Fitting an antibody to a charged helical surface

The target, a DUF465 domain-containing protein, offers helices on which acidic and basic side chains surround a few greasy ones. A binder must cover the greasy parts without stranding charges away from water or a partner. All structures and outcomes here are computed, and none rests on a binding measurement.

Target: MAELLEENLGAEIERLVAEHRRYSQRLEELMGKPYLSAEEQMEEVRMKKLKLHAKDLISALEHRAAAVA

Starting antibody Fv: VH: EVQLLESGGGVVQPGGSLRLSCAASGFTFSSYAMNWVRQAPGRGLEWVSAIRAYDNTTYYADSVKGRFTISRDNSKNTLYLQMNSLRAEDTAVYYCAKDEFIKVDGFFAQVTLYWGQGTLVTVSS VL: DIVMTQSPLSLPVTPGEPASISCRSSQSLLYDDDYYELDWYLQKPGQSPQLLIYLASRRFSGVPDRFSGSGSGTDFTLKISRVEAEDVGVYYCMQQREYPRTFGQGTRLEIK

The predicted pose of the binder on its target:
Amino acid sequence: MAELLEENLGAEIERLVAEHRRYSQRLEELMGKPYLSAEEQMEEVRMKKLKLHAKDLISALEHRAAAVA
Amino acid sequence: EVQLLESGGGVVQPGGSLRLSCAASGFTFSSYAMNWVRQAPGRGLEWVSAIRAYDNTTYYADSVKGRFTISRDNSKNTLYLQMNSLRAEDTAVYYCAKDEFIKVDGFFAQVTLYWGQGTLVTVSS
Amino acid sequence: DIVMTQSPLSLPVTPGEPASISCRSSQSLLYDDDYYELDWYLQKPGQSPQLLIYLASRRFSGVPDRFSGSGSGTDFTLKISRVEAEDVGVYYCMQQREYPRTFGQGTRLEIK
């Protein structure tokens, strides 16, 4: 059954999901390369951490959010 | 109750301009992404444009880029579509549509859930 | 842009019989190893579109269980187990994976 969102959470959810999607996309690009520069290796580590953090926040928000419908 | 009411449609010559409005009620307008979707007579749906809620980033279908501008006025709960350099192929019913988030285990699905009744734009000489 | 291709474009059906509609995307619709971001809509005659299925396989609230969605990667199917007269209309798949959002061409379901 689909559950709808509390009225006031939409923009926060949208922001977190957009950030998670951005980190996922960048990470996919980096992991597809045969060779990474030193800067790109550091970026890969950072993107992994940011992606995990964004997912944790999204999951916490999903568990907290009240269903309307 | 979510309500979306489009207006501003009409008949316009090629090369002309028109501004569509969508009056929104029943939800916190500033918190949700909004879309324009069009449907040419006897044809399928074509997504036209969207504006995100949290940062107002805008997106356009390739067929309208550079000619159409989506905007929103949160103080008036109104979504707009400015249409310039209109062509015959822009003739369509234009729908205003609101995105919604649905809870899924540990995540949210974004869907285009609520739609207005549409407003007709006819581009003809 | 992700191109969505539906088949068939016209689908005459006898009431009580099953119907199947195919949707193919030009790129994978998978997000994060978890979800296929493919939605199905029905537009009944004279009405605005209504959501039927989201995330390829999940029925939206109030949608009858004779509707089911399936598929993965680039190939998706909407099935109606027993078509009823109220199911007449045009069915669209739409990808939600990226902007611009894109629809399939639509499948017109009609009663024979």

Numbering runs sequentially along each chain. Binder residues are marked heavy or light, and all others belong to the target. Each mutant is made from, and compared with, the working design, meaning the best so far.

Problem. Heavy Lys103, in CDR-H3, touches Glu3 and hydrogen-bonds to the backbone of Glu62 and Ala65. Does changing it to Leu gain or lose predicted affinity?

Solution. It loses predicted affinity. Leucine touches only Glu62, and heavy Phe108 slips off Ala65, so the loop may sit less well against this helix.

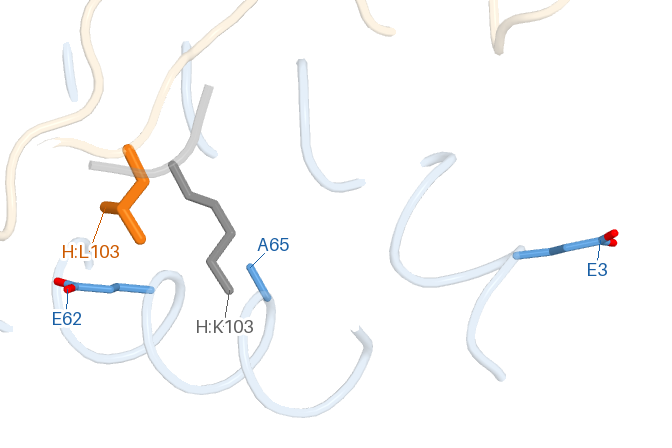
Heavy Lys103 to Leu near Glu3, Glu62 and Ala65, with the old side chain gray, the new orange and target residues blue. Dashes in these pictures mark polar contacts in a single prediction; the discussion ignores those that don't recur across predictions.

Problem. Heavy Arg52 rests on Glu14, heavy Ala33 grazes it, and heavy Ile102 grazes Glu3. Does changing heavy Ala33 to Gly, Arg52 to Asn and Ile102 to Phe help or hurt predicted binding?

Solution. It hurts badly. No reliable complex emerges, so contacts cannot identify the cause.

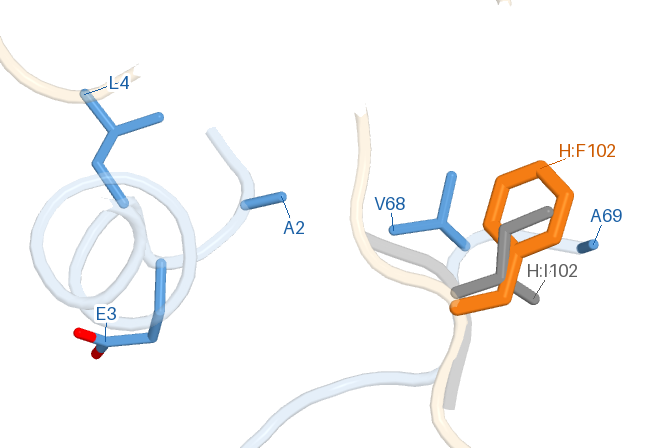
Heavy Ile102 to Phe near Glu3, Leu4 and Val68.

Problem. Heavy Arg52 lies against Glu14, heavy Asp105 brushes Glu62, and light Asp34 brushes Lys55. How do heavy Arg52 to Leu, heavy Asp105 to Glu and light Asp34 to Glu alter predicted recognition?

Solution. Recognition improves, and this becomes the working design. Heavy Leu52 still covers Glu14, and heavy Glu105 remains marginal. Light Glu34 forms a salt bridge with Lys55, while light Tyr31 adds hydrogen bonds to Ser24 and the His20 backbone. Glutamate's extra reach may help, though the three changes share the credit.

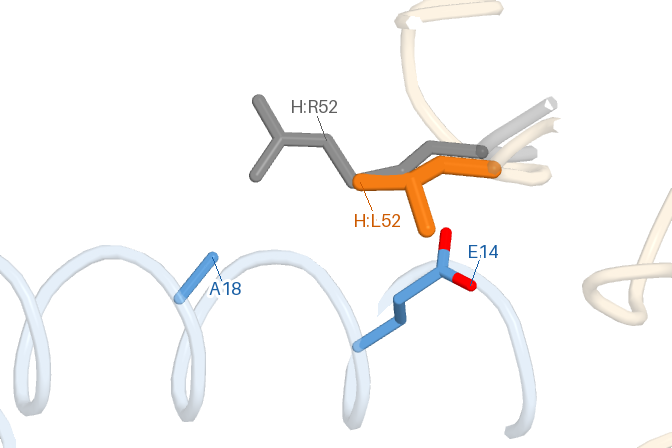
Heavy Arg52 to Leu beside Glu14 and Ala18.

Problem. Heavy Thr28 skims Glu7, heavy Ala53 meets Ala11 and Glu14, and heavy Phe107 lies on His20, Lys55 and Ile58. Is predicted binding lost with heavy Thr28 to Arg, Ala53 to Leu and Phe107 to Gln?

Solution. Yes, it declines sharply, leaving no dependable pose. Crowding near Ala11 and losing the aromatic ring are both plausible causes.

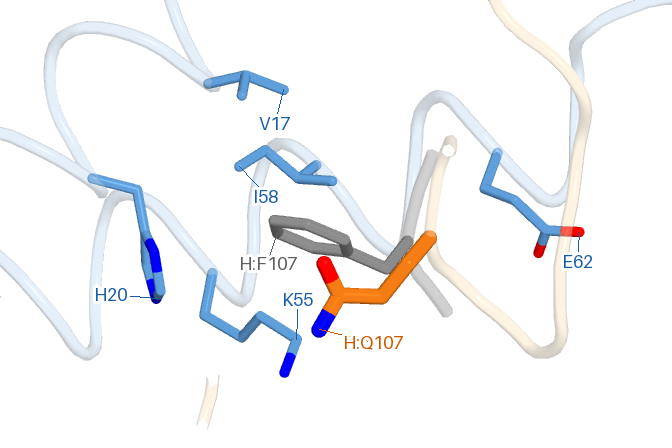
Heavy Phe107 to Gln, laid onto the earlier pose, near Val17, His20, Lys55 and Ile58.

Problem. Heavy Lys103 hydrogen-bonds to the backbone of Glu62 and Ala65 and touches Ala67. Is changing it to Pro bad news for predicted binding?

Solution. No, it is good news, and proline is kept. It nestles against Glu62, Ala65 and Ala66, and the heavy Glu105 backbone now hydrogen-bonds to Glu62, although the Lys55 salt bridge lapses. Proline, like leucine, gives up lysine's hydrogen bonds, so its advantage may lie in restraining the loop's shape.

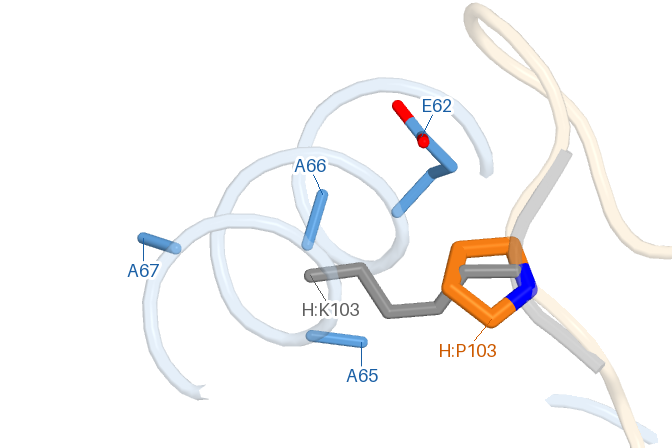
Heavy Lys103 to Pro beside Glu62, Ala65, Ala66 and Ala67.

Problem. Heavy Tyr32 touches Gly10, heavy Phe107 covers Val17, His20, Lys55 and Ile58, and light Tyr36 has no lasting contact. Do heavy Tyr32 to Phe, heavy Phe107 to Trp and light Tyr36 to Asn gain or lose predicted affinity?

Solution. They gain predicted affinity, and all three carry forward. Heavy Trp107 covers the same four residues, perhaps more fully with its larger ring, while the other two make little or no contact. The Lys55 salt bridge returns, though heavy Pro103 leaves Ala65 and Ala66. No single change can claim the gain.

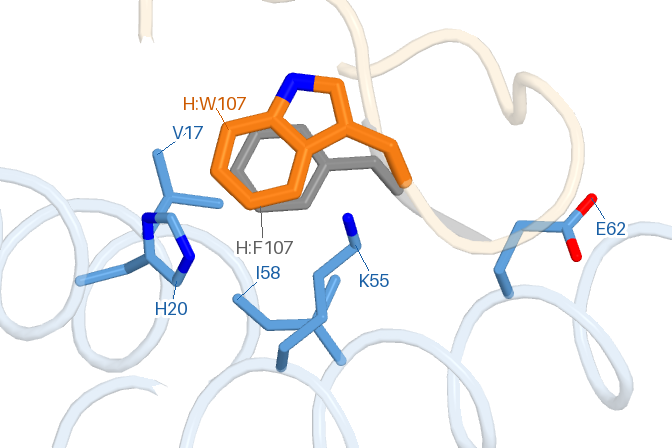
Heavy Phe107 to Trp among Val17, His20, Lys55 and Ile58.

Problem. Heavy Pro103 touches Glu62, heavy Phe108 sits among Ile13, Ile58, Leu61, Glu62 and Ala65, and light Tyr31 hydrogen-bonds to His20 and Arg21. Do heavy Pro103 to Lys, heavy Phe108 to Tyr and light Tyr31 to Thr help or hurt predicted binding?

Solution. They hurt greatly, and no convincing pose remains. Lysine allowed a pose earlier, so suspicion falls more on a hydroxyl entering a greasy patch, or on losing the light-chain ring.

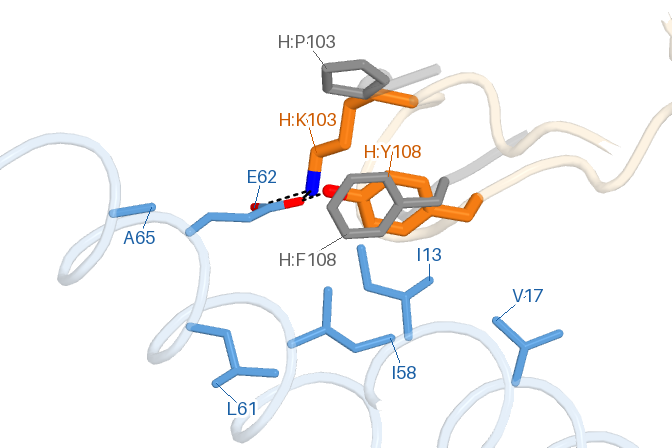
Heavy Phe108 to Tyr and Pro103 to Lys near Ile13, Ile58, Leu61 and Glu62.

Problem. Heavy Leu52 and Ala53 meet Glu14, the latter also touching Ala11, and light Asp32 pairs with Lys51. How do heavy Leu52 to Asn, heavy Ala53 to His and light Asp32 to Ala alter predicted recognition?

Solution. It worsens greatly, with no trustworthy pose. Histidine may be too bulky here, and alanine cannot form the salt bridge.

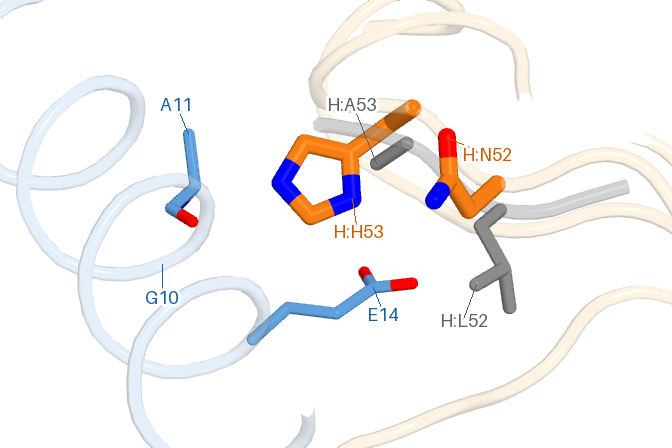
Heavy Ala53 to His and Leu52 to Asn near Gly10, Ala11 and Glu14.

Problem. Heavy Ser30, in CDR-H1, hydrogen-bonds to Glu7. Is predicted binding lost when it becomes Val?

Solution. No, it is about the same, and the working design stands. Valine makes no lasting contact, suggesting that this hydrogen bond is worth little, perhaps because water can replace it.

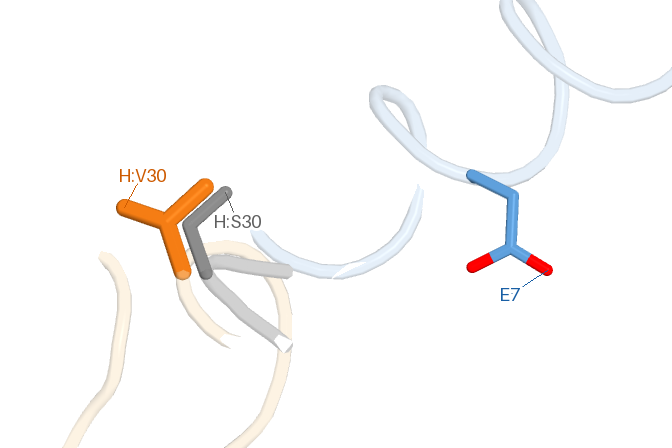
Heavy Ser30 to Val beside Glu7.

Problem. Heavy Phe32 grazes Gly10, while heavy Pro103 and the heavy Glu105 backbone engage Glu62. Are heavy Phe32 to Tyr, Pro103 to Arg and Glu105 to Arg bad news for predicted binding?

Solution. They are neither good nor bad, and are not kept. Heavy Tyr32 touches Gly10, and heavy Arg103 reaches Ala65 and Ala66 and forms a salt bridge with Glu62. Position 105 of the heavy chain loses its hydrogen bond, so gains and losses may cancel.

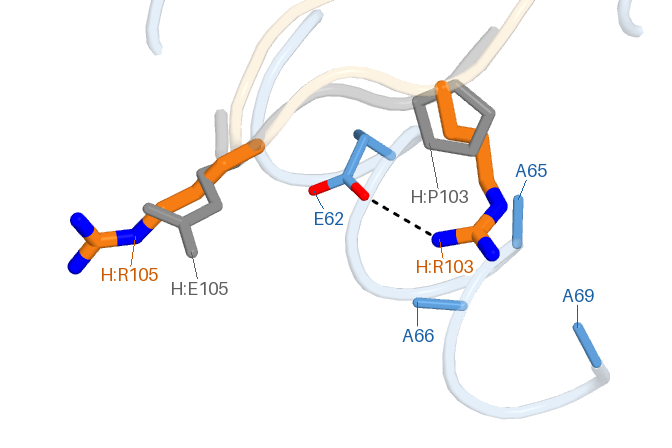
Heavy Pro103 to Arg and Glu105 to Arg near Glu62, Ala65 and Ala66.

Problem. Heavy Thr28 touches Glu7, the heavy Gly106 backbone hydrogen-bonds to Glu62, and light Asp32 pairs with Lys51. Do heavy Thr28 to Ile, heavy Gly106 to Ala and light Asp32 to Ser gain or lose predicted affinity?

Solution. Predicted affinity falls steeply. Heavy Ile28 touches Glu6, and heavy Ala106 meets Lys55 instead of Glu62. The salt bridges to Lys51 and Lys55 both vanish. Lost charge pairing and a disturbed loop could each contribute.

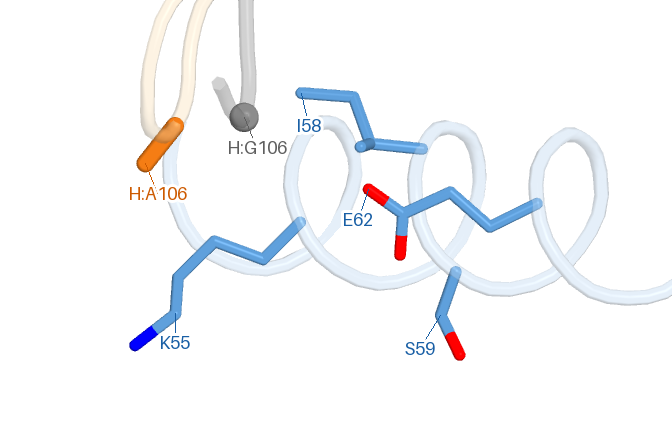
Heavy Gly106 to Ala near Lys55, Ile58, Ser59 and Glu62.

Problem. Heavy Trp107 spans Val17, His20, Lys55 and Ile58. Does changing it to Leu help or hurt predicted binding?

Solution. It hurts badly. Leucine reaches only Lys55. Greasiness alone seems insufficient, and a broad ring, as in phenylalanine or tryptophan, is probably needed to span both helices.

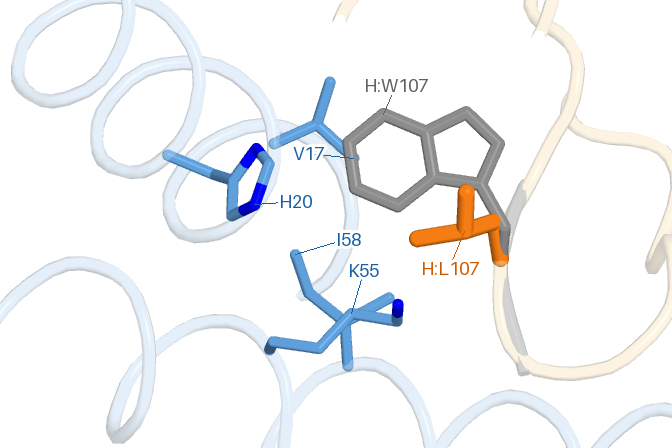
Heavy Trp107 to Leu among Val17, His20, Lys55 and Ile58.

Problem. Heavy Tyr54 lies along Ala11, Glu14, Arg15 and Ala18, heavy Gly106 hydrogen-bonds to Glu62, and heavy Phe108 occupies the patch around Ile13 and Leu61. How do heavy Tyr54 to Phe, Gly106 to Leu and Phe108 to Leu alter predicted recognition?

Solution. It worsens greatly. Heavy Phe54 keeps tyrosine's contacts, but heavy Leu106 loses the hydrogen bond and heavy Leu108 retains only Ile58 and Glu62. The two CDR-H3 changes are the likelier cause.

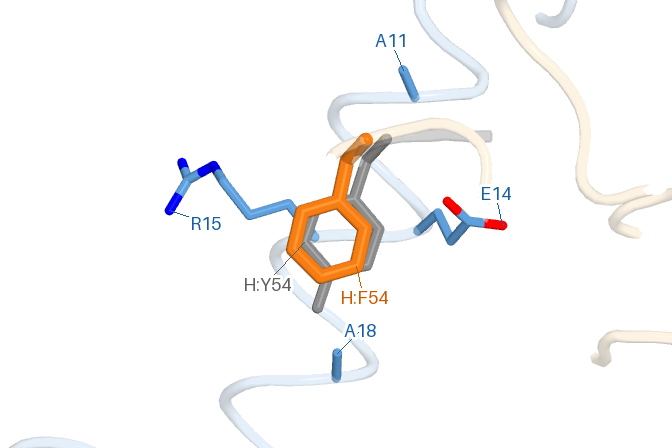
Heavy Tyr54 to Phe along Ala11, Glu14, Arg15 and Ala18.

Problem. Heavy Ser31 hydrogen-bonds to the backbone of Glu7 and Ala11, while heavy Leu52 and Tyr54 cover Glu14. Is predicted binding lost with heavy Ser31 to Asp, Leu52 to Tyr and Tyr54 to Val?

Solution. Yes, it declines sharply. The antibody docks differently, with heavy Asp31 at Ser59 and His63, and heavy Tyr52 and Val54 at Asp56. The original fit along the first helix is probably spoiled.

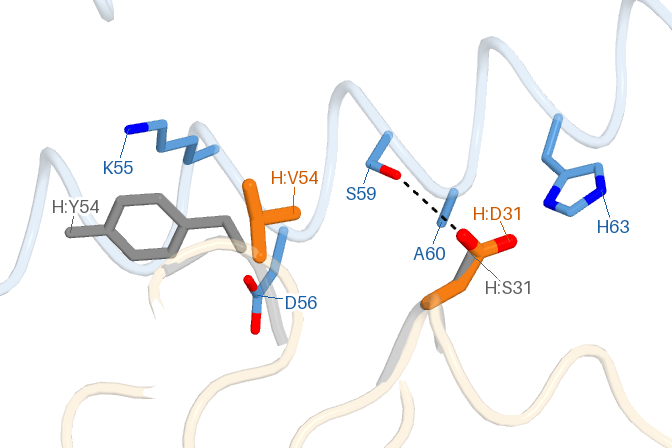
Heavy Ser31 to Asp and Tyr54 to Val near Asp56, Ser59 and His63, with the old binder laid onto the new pose.

Problem. Heavy Phe32 skims Gly10, heavy Phe101 rests on Ile13 and Glu14, and light Glu34 pairs with Lys55. Are heavy Phe32 to Asp, heavy Phe101 to Tyr and light Glu34 to Asp bad news for predicted binding?

Solution. Yes, very bad news. The pose shifts, bringing heavy Asp32 and Tyr101 to Lys49 and leaving light Asp34 unpartnered. Added polarity may suit the original site poorly, though these new contacts cannot show that.

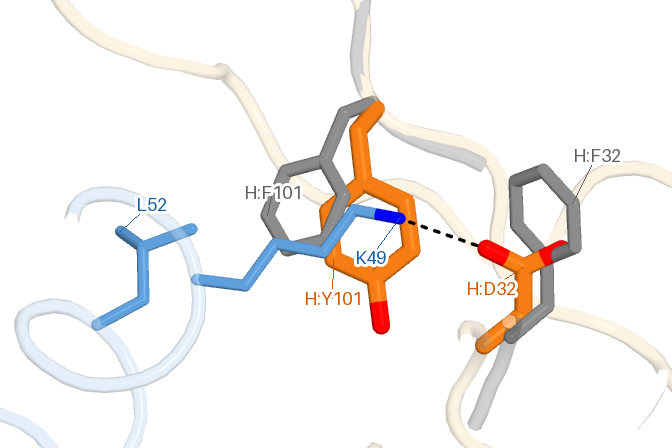
Heavy Phe101 to Tyr and Phe32 to Asp near Lys49 and Leu52, with the old binder laid onto the new pose.

Problem. Heavy Phe108 covers the Ile13 and Leu61 patch, light Tyr31 engages His20, Arg21 and Ser24, and light Tyr35 brushes Lys55. Do heavy Phe108 to Ala, light Tyr31 to Phe and light Tyr35 to Arg gain or lose predicted affinity?

Solution. They lose much predicted affinity and yield no credible pose. An emptied patch, a missing hydroxyl or repulsion from Lys55 could be responsible.

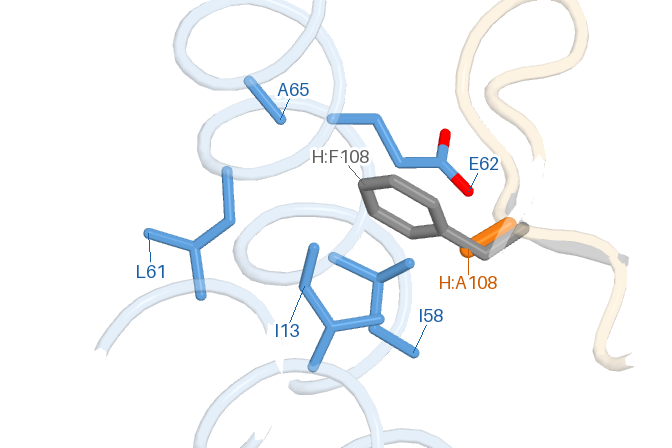
Heavy Phe108 to Ala near Ile13, Ile58, Leu61 and Ala65.

Problem. Heavy Leu52 touches Glu14, heavy Ala53 touches Ala11, and light Arg97 lies near the like-charged Arg21. Do heavy Leu52 to Glu, heavy Ala53 to Gly and light Arg97 to Ile help or hurt predicted binding?

Solution. They hurt. Light Ile97 removes one repulsion, but heavy Glu52 creates another with Glu14. Heavy Gly53 keeps the backbone bond to Glu14 yet loses Ala11. These costs probably outweigh the relief.

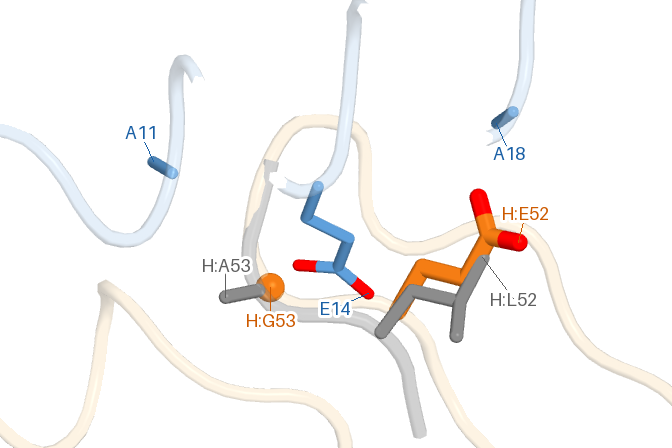
Heavy Ala53 to Gly and Leu52 to Glu beside Ala11, Glu14 and Ala18.

The best design carries heavy Phe32, Leu52, Pro103, Glu105 and Trp107 with light Glu34 and Asn36. Its modelled interface is confident, and it is predicted to bind far better than the start.

Final design: VH: EVQLLESGGGVVQPGGSLRLSCAASGFTFSSFAMNWVRQAPGRGLEWVSAILAYDNTTYYADSVKGRFTISRDNSKNTLYLQMNSLRAEDTAVYYCAKDEFIPVEGWFAQVTLYWGQGTLVTVSS VL: DIVMTQSPLSLPVTPGEPASISCRSSQSLLYDDEYNELDWYLQKPGQSPQLLIYLASRRFSGVPDRFSGSGSGTDFTLKISRVEAEDVGVYYCMQQREYPRTFGQGTRLEIK

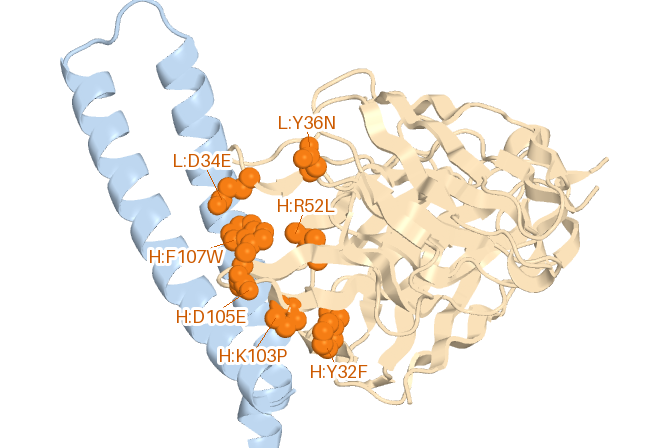
The final complex, with the target pale blue, the binder pale orange and changed side chains as orange spheres.

The predictions favor an aromatic centre in CDR-H3: heavy Trp107 across Val17, His20, Lys55 and Ile58, heavy Phe108 against Ile13 and Leu61, and heavy Phe101 on Ile13 and Glu14. Heavy Pro103 and Gly106 appear to suit the loop beside Glu62. Along the first helix, they favor heavy Leu52, a small heavy Ala53 and a ring at heavy 54. The light chain supplies polar partners, with its Tyr31 at His20, Asp32 at Lys51, Glu34 at Lys55 and Glu37 at Arg21.

The clearest changes to avoid are leucine at heavy 103 and heavy 107. Mutants with several changes also caution against replacing heavy Phe108, light Tyr31 or light Asp32, enlarging heavy Ala53 or Gly106, and placing an acid beside Glu14.